Side-chain edits in a nanobody against a Sporocytophaga rhodanese-like domain-containing protein

Target, the rhodanese-like protein: MKLYLLFAFCLLTTTLFAQQPSPSGNANQDYKKLVQQLKKGEVYLIDVRTPEEYNEGNLEYSQNIDYKGGNFNDNLNKLDKKKPVYVYCRSGNRSGKSLDSLKALGFSKYYNIGGFENLKAEGMPVKKQ

Starting nanobody, numbered sequentially rather than by an antibody scheme: EVKLVESGGGLVQPGGSLRLSCAASGSIFRLLNMGWYRQTPGKQRDLVADITNDGRTKYGDSVKGRFTISRDNTKNTVYLQMNSLKPEDTAVYYCYGFRFVPSRYWGQGTQVTVSS

Predicted complex (target, then binder):
């Protein structure tokens, strides 16, 4: 905390110039911040595709919880419900339907982020198969 | 790159209504979770309302029942319908958007003034 505040004092001197509204950040900065949170275990990235789809290629730092699997709700229920959950699938359909389960299980922050190929094309880090 | 542009602010009498619009440029609008914050002079920004990309809404306590947030994915626009306006609603209203929680896109703000 104190080191963060000292760093913020340096940023405060620069923010006197940049606190005005500016063009939004780029997608690469968004992904870098997400990866940092994933590495620290602060958020979940859940791939709800089948294991076969997941093994052919997936987003780095994702966990596979198969939406079509018989244990889908039980596997979601093992997650910390206070942490944000980002869900993706092939096209966004299964990940959209997964939101009903996350709501019913009491998750507080959950988001459908769409399909694997679009996320890959936008520059999300992937594991090679 | 995403740019957010607010419109619809202005001067209105107490009890009146305004509808704010936030148009998003860029191809990822349908993936954005979007919302509104407001800031009165000398105070911190307060959450007014937000709406997820799949349509789930949340409201600040002071505006529940009076304000309604909605989105139109065909127009890349989020709306804030503000009814029963009070002088306490006077503020600069900022549109915001995010795909991932730590990152946010902000508009320039639009002034809403509620005064007799």
């Amino acid at each position: 905390m104190k080191l963060y505040l000292l760093f913020a004092f340096c940023l405060l001197t620069t923010t006197l110039f940049a606190q005005q509204p500016s063009p939004s950040g780029n997608a690469n900065q968004d992904y870098k911040k997400l990866v940092q949170q994933l590495k620290k275990g602060e958020v979940y990235l859940i791939d709800v595709r089948t294991p076969e789809e997941y093994n052919e290629g997936n987003l780095e730092y994702s966990q596979n919880i198969d939406y079509k699997g018989g244990n889908f709700n039980d596997n979601l229920n093992k997650l910390d419900k206070k942490k944000p959950v980002y869900v993706y699938c092939r096209s966004g359909n299964r990940s959209g339907k997964s939101l009903d389960s996350l709501k019913a299980l009491g998750f507080s922050k959950y988001y459908n982020i769409g399909g694997f190929e679009n996320l890959k094309a936008e520059g999300m880090p992937v594991k090679k198969q | 790159e995403v740019k957010l542009v607010e419109s619809g602010g202005g001067l209105v009498q107490p009890g009146g209504s305004l509808r704010l619009s936030c148009a998003a440029s860029g191809s990822i609008f349908r993936l954005l979770n979007m919302g509104w914050y407001r800031q009165t002079p000398g105070k911190q920004r307060d959450l007014v309302a937000d709406i997820t990309n799949d349509g789930r809404t949340k409201y600040g306590d002071s505006v529940k029942g009076r304000f309604t947030i909605s989105r139109d994915n065909t127009k890349n626009t989020v709306y804030l319908q503000m009814n029963s306006l009070k002088p306490e609603d006077t503020a600069v209203y900022y549109c915001y958007g995010f795909r991932f929680v730590p990152s946010r896109y902000w508009g320039q703000g639009t002034q809403v003034t509620v005064s007799s």

All structures and binding outcomes described here were predicted computationally, and none was measured experimentally.

Trial 1. The edit D54E, in CDR2, had a negative predicted effect relative to the starting design. Asp54 had rested against the target's helical Leu99. The longer glutamate kept that contact and added a hydrogen bond to target Asn112, but the nanobody shifted, which may have cost more than the bond gave. The starting design remained the current lead.

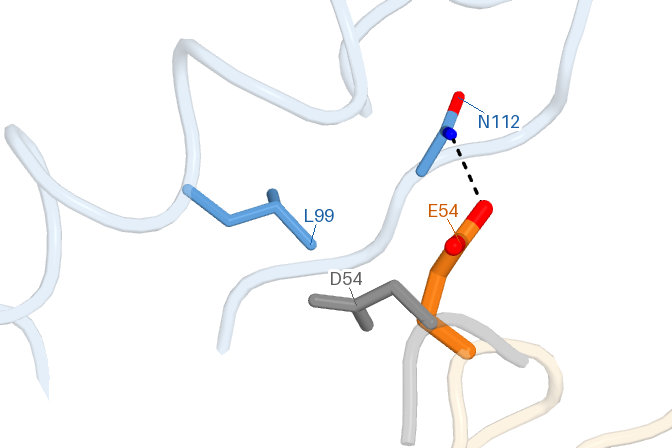
D54E beside target Leu99 and Asn112, with the old side chain gray, the new one orange and target residues blue. The close-ups each come from a single predicted structure, whose polar contacts are dashed; the text goes by what most predictions agree on, which may be fewer bonds.

Trial 2. V101T, in CDR3, left the modelled interaction essentially unchanged. The backbone of Val101 had hydrogen-bonded to target Tyr86, whereas threonine, similar in shape but polar, only grazed Tyr86 and Gln37. Binder Tyr105 also lost its hydrogen bond to target Asp30. The contacts do not explain why these losses mattered so little. Valine was retained.

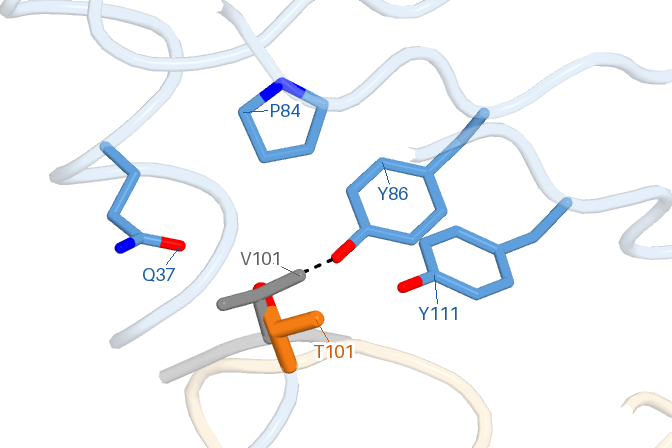
V101T with target Gln37, Tyr86 and Tyr111.

Trial 3. With P102Q and Y105R together in CDR3, the modelled interaction became stronger. Gln102 kept proline's contact with target Gln37 but not with Lys33. Tyr105 had lain against target Ser24 and Gly25 and hydrogen-bonded to Asp30, while arginine formed a salt bridge with that aspartate. Charge pairing plausibly helped, although this trial could not separate the edits. Both entered the current lead.

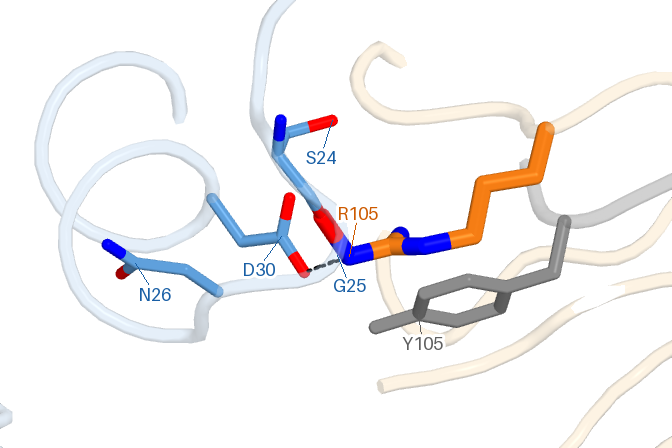
Y105R with target Ser24, Gly25, Asn26 and Asp30.

Trial 4. The predicted effect of F98T and S103Y, both in CDR3, was negative. The small threonine lost the contact that Phe98 had made with target Tyr111, and Tyr103 touched target Asp30 without serine's hydrogen bond. The nanobody moved, and new hydrogen bonds from its Gln102 to target Gln37 and Tyr86 apparently did not compensate. Neither edit was kept.

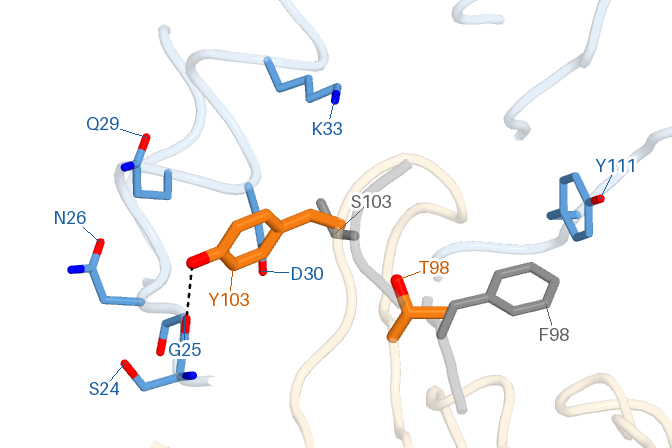
F98T and S103Y with target residues including Asp30, Lys33 and Tyr111.

Trial 5. S103R with R105H made the modelled interaction much weaker. Both the serine's hydrogen bond and the original arginine's salt bridge to target Asp30 disappeared. Arg103 scarcely reached that residue, and the shorter, mostly uncharged His105 found no stable partner. The nanobody also shifted, losing its contacts from Asn33 and Phe98 to target Tyr111. The pair was discarded.

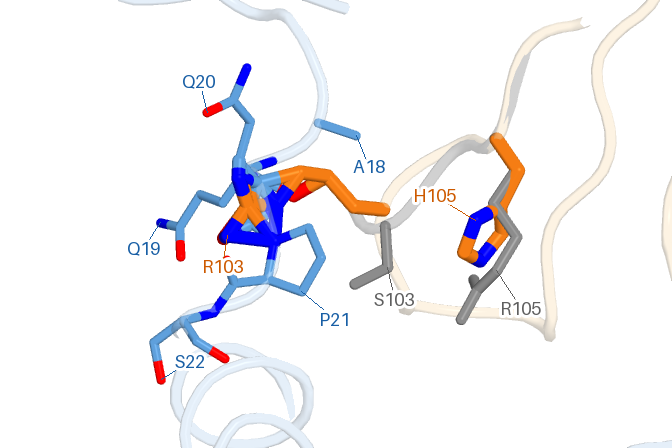
S103R and R105H near target Ala18 to Ser22, with the old binder laid onto the new pose.

Trial 6. T52I, in CDR2, had a strongly negative predicted effect. Thr52 had sat against target Tyr111, but isoleucine only brushed the ring. In the shifted complex, binder Asn33 and Phe98 also left Tyr111, and Val101 lost its backbone bond to target Tyr86. The site probably could not accommodate a larger, wholly nonpolar side chain, and threonine stayed.

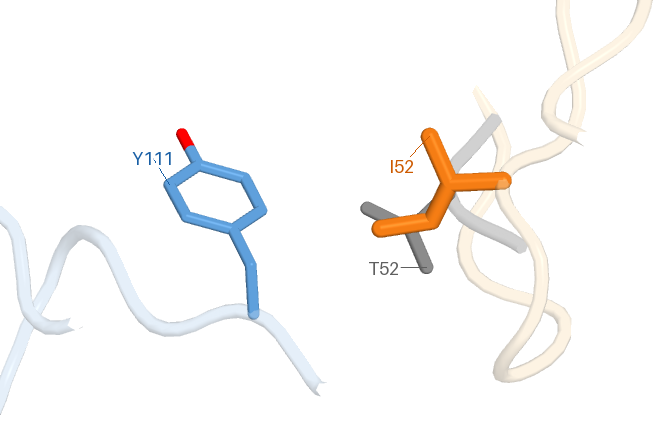
T52I beside target Tyr111.

Trial 7. Combining N33D in CDR1 with F100V in CDR3 greatly weakened the modelled interaction. Asn33 had contacted target Tyr111, and Phe100 had nestled among target Tyr31, Leu34, Tyr86 and Ile113. The variant could not be placed reliably, so its contacts were unknown. A charge beside Tyr111 or an underfilled hydrophobic patch could each have been responsible. Both edits were dropped.

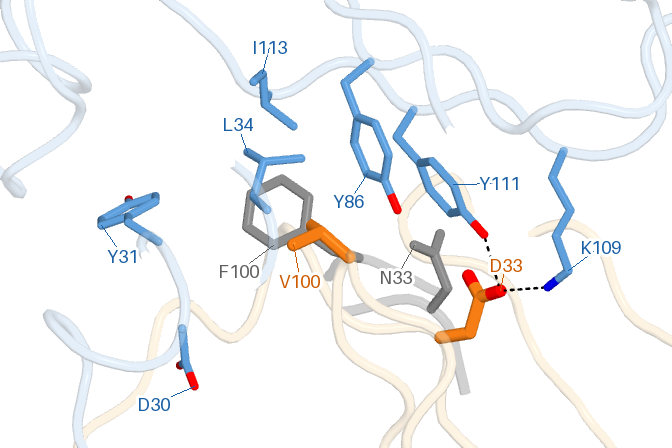
N33D and F100V with target residues including Tyr31, Leu34, Tyr86, Tyr111 and Ile113.

Trial 8. For R56W in CDR2 and V101R in CDR3, the predicted effect was strongly negative. Arg56 had lain along target Tyr110 and hydrogen-bonded to its backbone, while Val101 had met target Tyr86 and Tyr111. No dependable binding arrangement emerged. Tryptophan may have lacked arginine's flexible reach, or a long cation may have fitted poorly in valine's place. The current lead was unchanged.

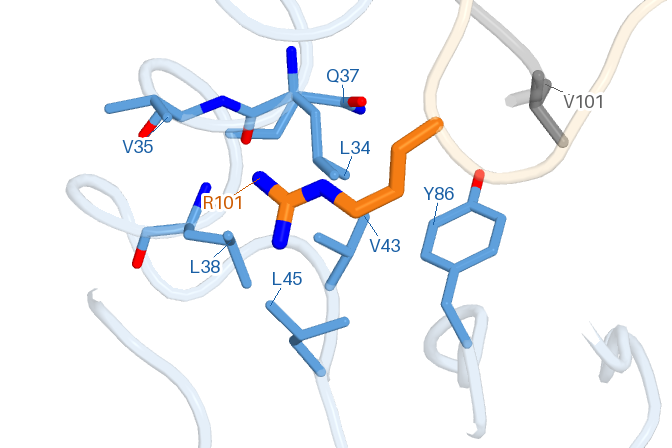
V101R with target residues including Leu34, Gln37 and Tyr86, with the variant laid onto the earlier design's pose.

Trial 9. L31F, in CDR1, strengthened the modelled interaction. Leucine had made no lasting contact, whereas phenylalanine settled against target Gly92, Asn112, Ile113 and Gly114. Glycines leave the backbone exposed, which probably suited a flat ring. Binder Arg99 also gained contact with target Ile113, and Phe100 with target Met124. The variant became the current lead.

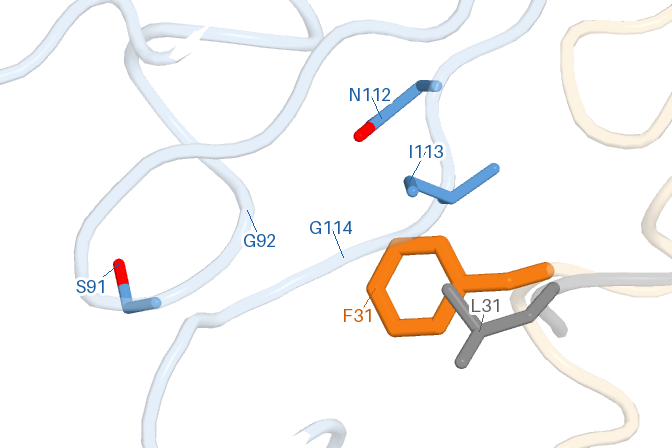
L31F with target Gly92, Asn112, Ile113 and Gly114, with the old binder laid onto the new pose.

Trial 10. After R30Y in CDR1 and R99Y in CDR3, the modelled interaction was far weaker. Arg30 had only skimmed target Ser91, Gly92 and Asn93, but Arg99 had hydrogen-bonded to the backbone of target Ile113 and formed a salt bridge with Glu122. The variant's placement was too uncertain to interpret. Losing the better-connected Arg99 seemed the likelier cause, and both arginines were kept.

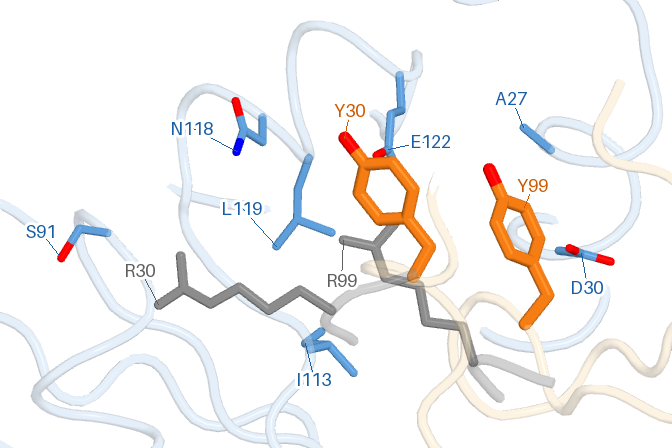
R30Y and R99Y with target residues including Ser91, Ile113 and Glu122, with the variant laid onto the earlier design's pose.

Trial 11. F100Y and Q102G, both in CDR3, had a positive predicted effect. Tyr100 preserved the ring's contacts with target Leu34, Tyr86 and Met124 and exchanged Ile113 for Asp30. Gly102 gave up glutamine's contact with target Gln37. As the nanobody shifted, its Val101 left target Tyr111 for the helix bearing Lys33, Leu34 and Gln37. Glycine's flexibility may have allowed this, though neither edit was tested alone. Both joined the current lead.

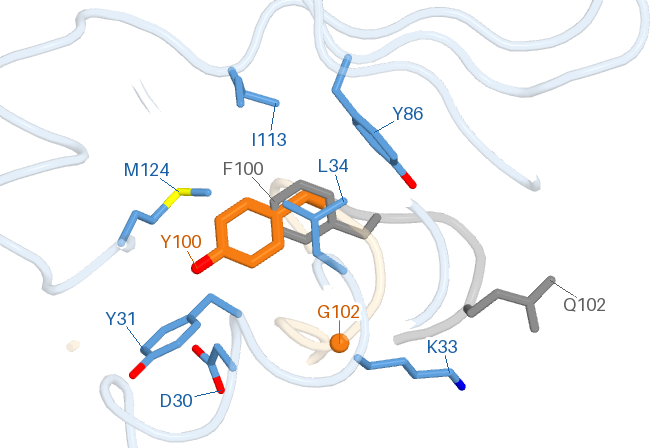
F100Y and Q102G with target residues including Asp30, Lys33, Leu34, Tyr86 and Met124.

Trial 12. The modelled interaction weakened sharply with R56D. The short, acidic aspartate lost arginine's contact and hydrogen bond with target Tyr110 and came only marginally near target Lys103. Binder Asn33 and Thr52 also lost target Tyr111. Arginine's long hydrogen-bond donor therefore seemed to secure CDR2 against this strand, and it was retained.

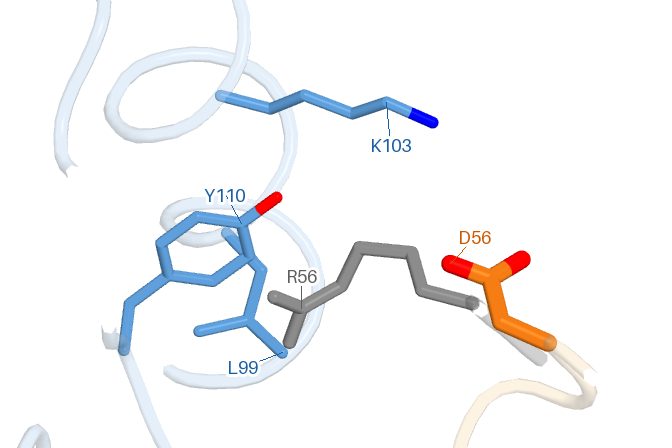
R56D with target Leu99, Lys103 and Tyr110.

Trial 13. R105Y, restoring the starting residue, had a large negative predicted effect. The salt bridge to target Asp30 gave way to a hydrogen bond, contact moved from target Gly25 to Ala27, and binder Val101 lost target Leu34 and Gln37. This isolated edit suggested that Asp30 was better served by a positive charge than by a neutral donor. Arg105 stayed.

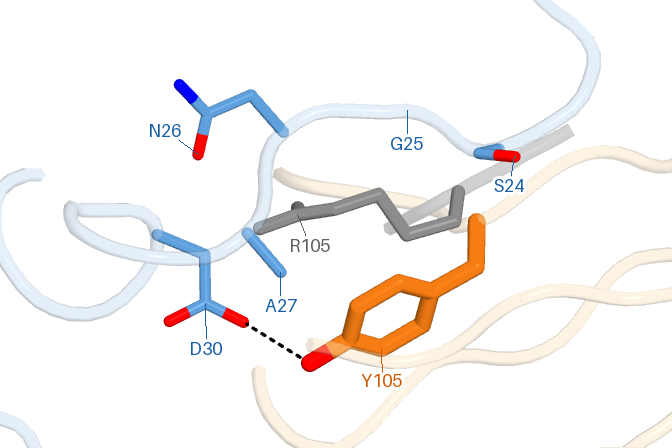
R105Y with target Ser24 to Ala27 and Asp30.

Trial 14. F31L with R99M left the modelled interaction much weaker. Leucine touched target Tyr31 and Ile113 but lost phenylalanine's contacts with Gly92, Asn112 and Gly114. Uncharged methionine lay against target Asp30 and Tyr31, without arginine's hydrogen bond to Asn118 or salt bridge to Glu122. The nanobody shifted, and both losses probably contributed. Neither edit was adopted.

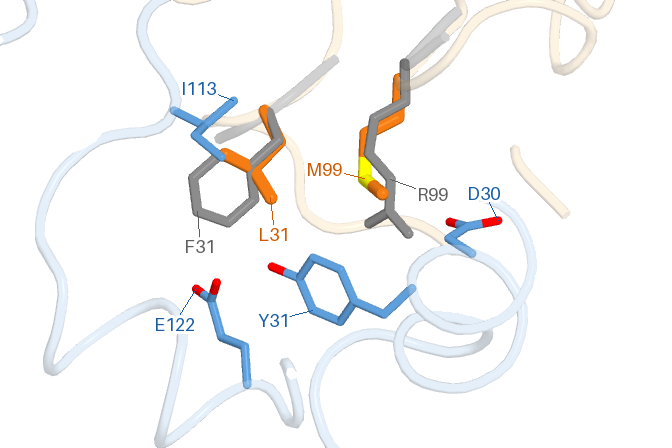
F31L and R99M with target Asp30, Tyr31, Ile113 and Glu122, with the old binder laid onto the new pose.

Trial 15. The predicted effect of D54N with S103G was strongly negative. Asp54 had touched target Leu99, and Ser103 had touched target Asp30. No reliable complex was obtained, and these modest contacts did not explain so large a change. The current lead stood.

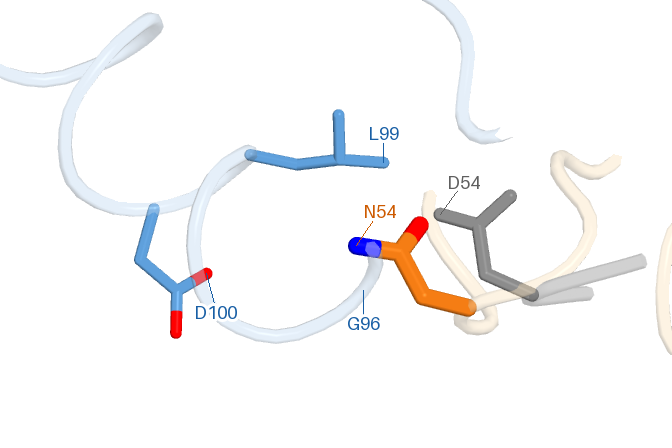
D54N with target Gly96, Leu99 and Asp100.

Trial 16. Y100S together with R105L made the modelled interaction far weaker. Serine removed the ring that had lain on target Leu34, Tyr86 and Met124, and leucine removed the charge that had paired with target Asp30. The variant had no trustworthy placement, and either loss might have sufficed. Both edits were rejected.

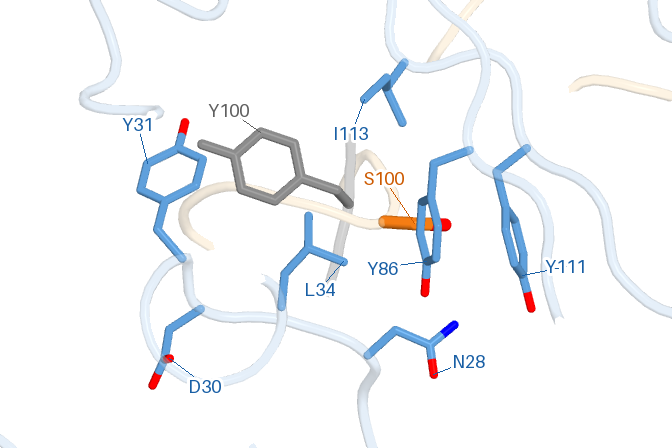
Y100S with target residues including Asp30, Leu34, Tyr86 and Ile113.

The best design was that of trial 11, which differed from the start by L31F, F100Y, P102G and Y105R. Its predicted binding was far stronger than the starting design's, although confidence in its modelled interface was only moderate.

Final nanobody: EVKLVESGGGLVQPGGSLRLSCAASGSIFRFLNMGWYRQTPGKQRDLVADITNDGRTKYGDSVKGRFTISRDNTKNTVYLQMNSLKPEDTAVYYCYGFRYVGSRRWGQGTQVTVSS

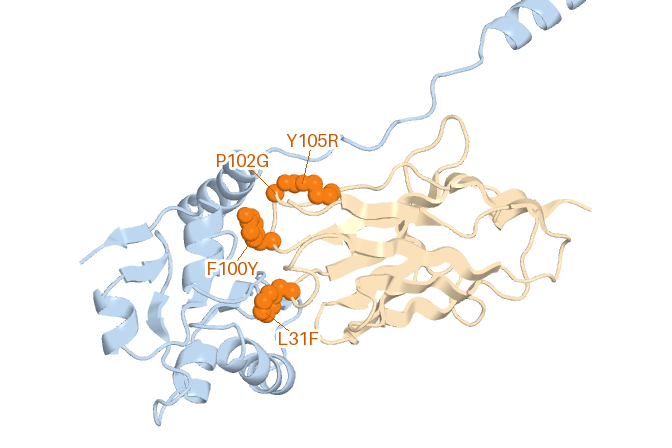
The whole final complex, with the target pale blue, the binder pale orange and side chains that differ from the start as orange spheres.

The predictions favored a binder that combined aromatic rings with well-placed arginines. Single edits supported phenylalanine at binder position 31 against target Gly92 and Asn112 to Gly114, arginine at 56 reaching the backbone of target Tyr110, and arginine at 105 pairing with target Asp30. They also favored compact threonine at 52 beside target Tyr111, a ring that binder Asn33 and Phe98 contacted too. Paired edits, less conclusively, favored arginine at binder position 99 for target Glu122, an aromatic ring at 100 over target Leu34 and Tyr86, and serine at 103, with glycine at 102 accompanying the final gain. Binder position 101 tolerated either valine or threonine when tested.

The predictions disfavored enlarging binder Thr52 to isoleucine, lengthening Asp54 to glutamate, reversing the charge at 56 or removing it at 105. Variants that lost Arg99 or the ring at 100 also fared poorly, and new contacts seldom compensated when the nanobody was displaced from its established ones.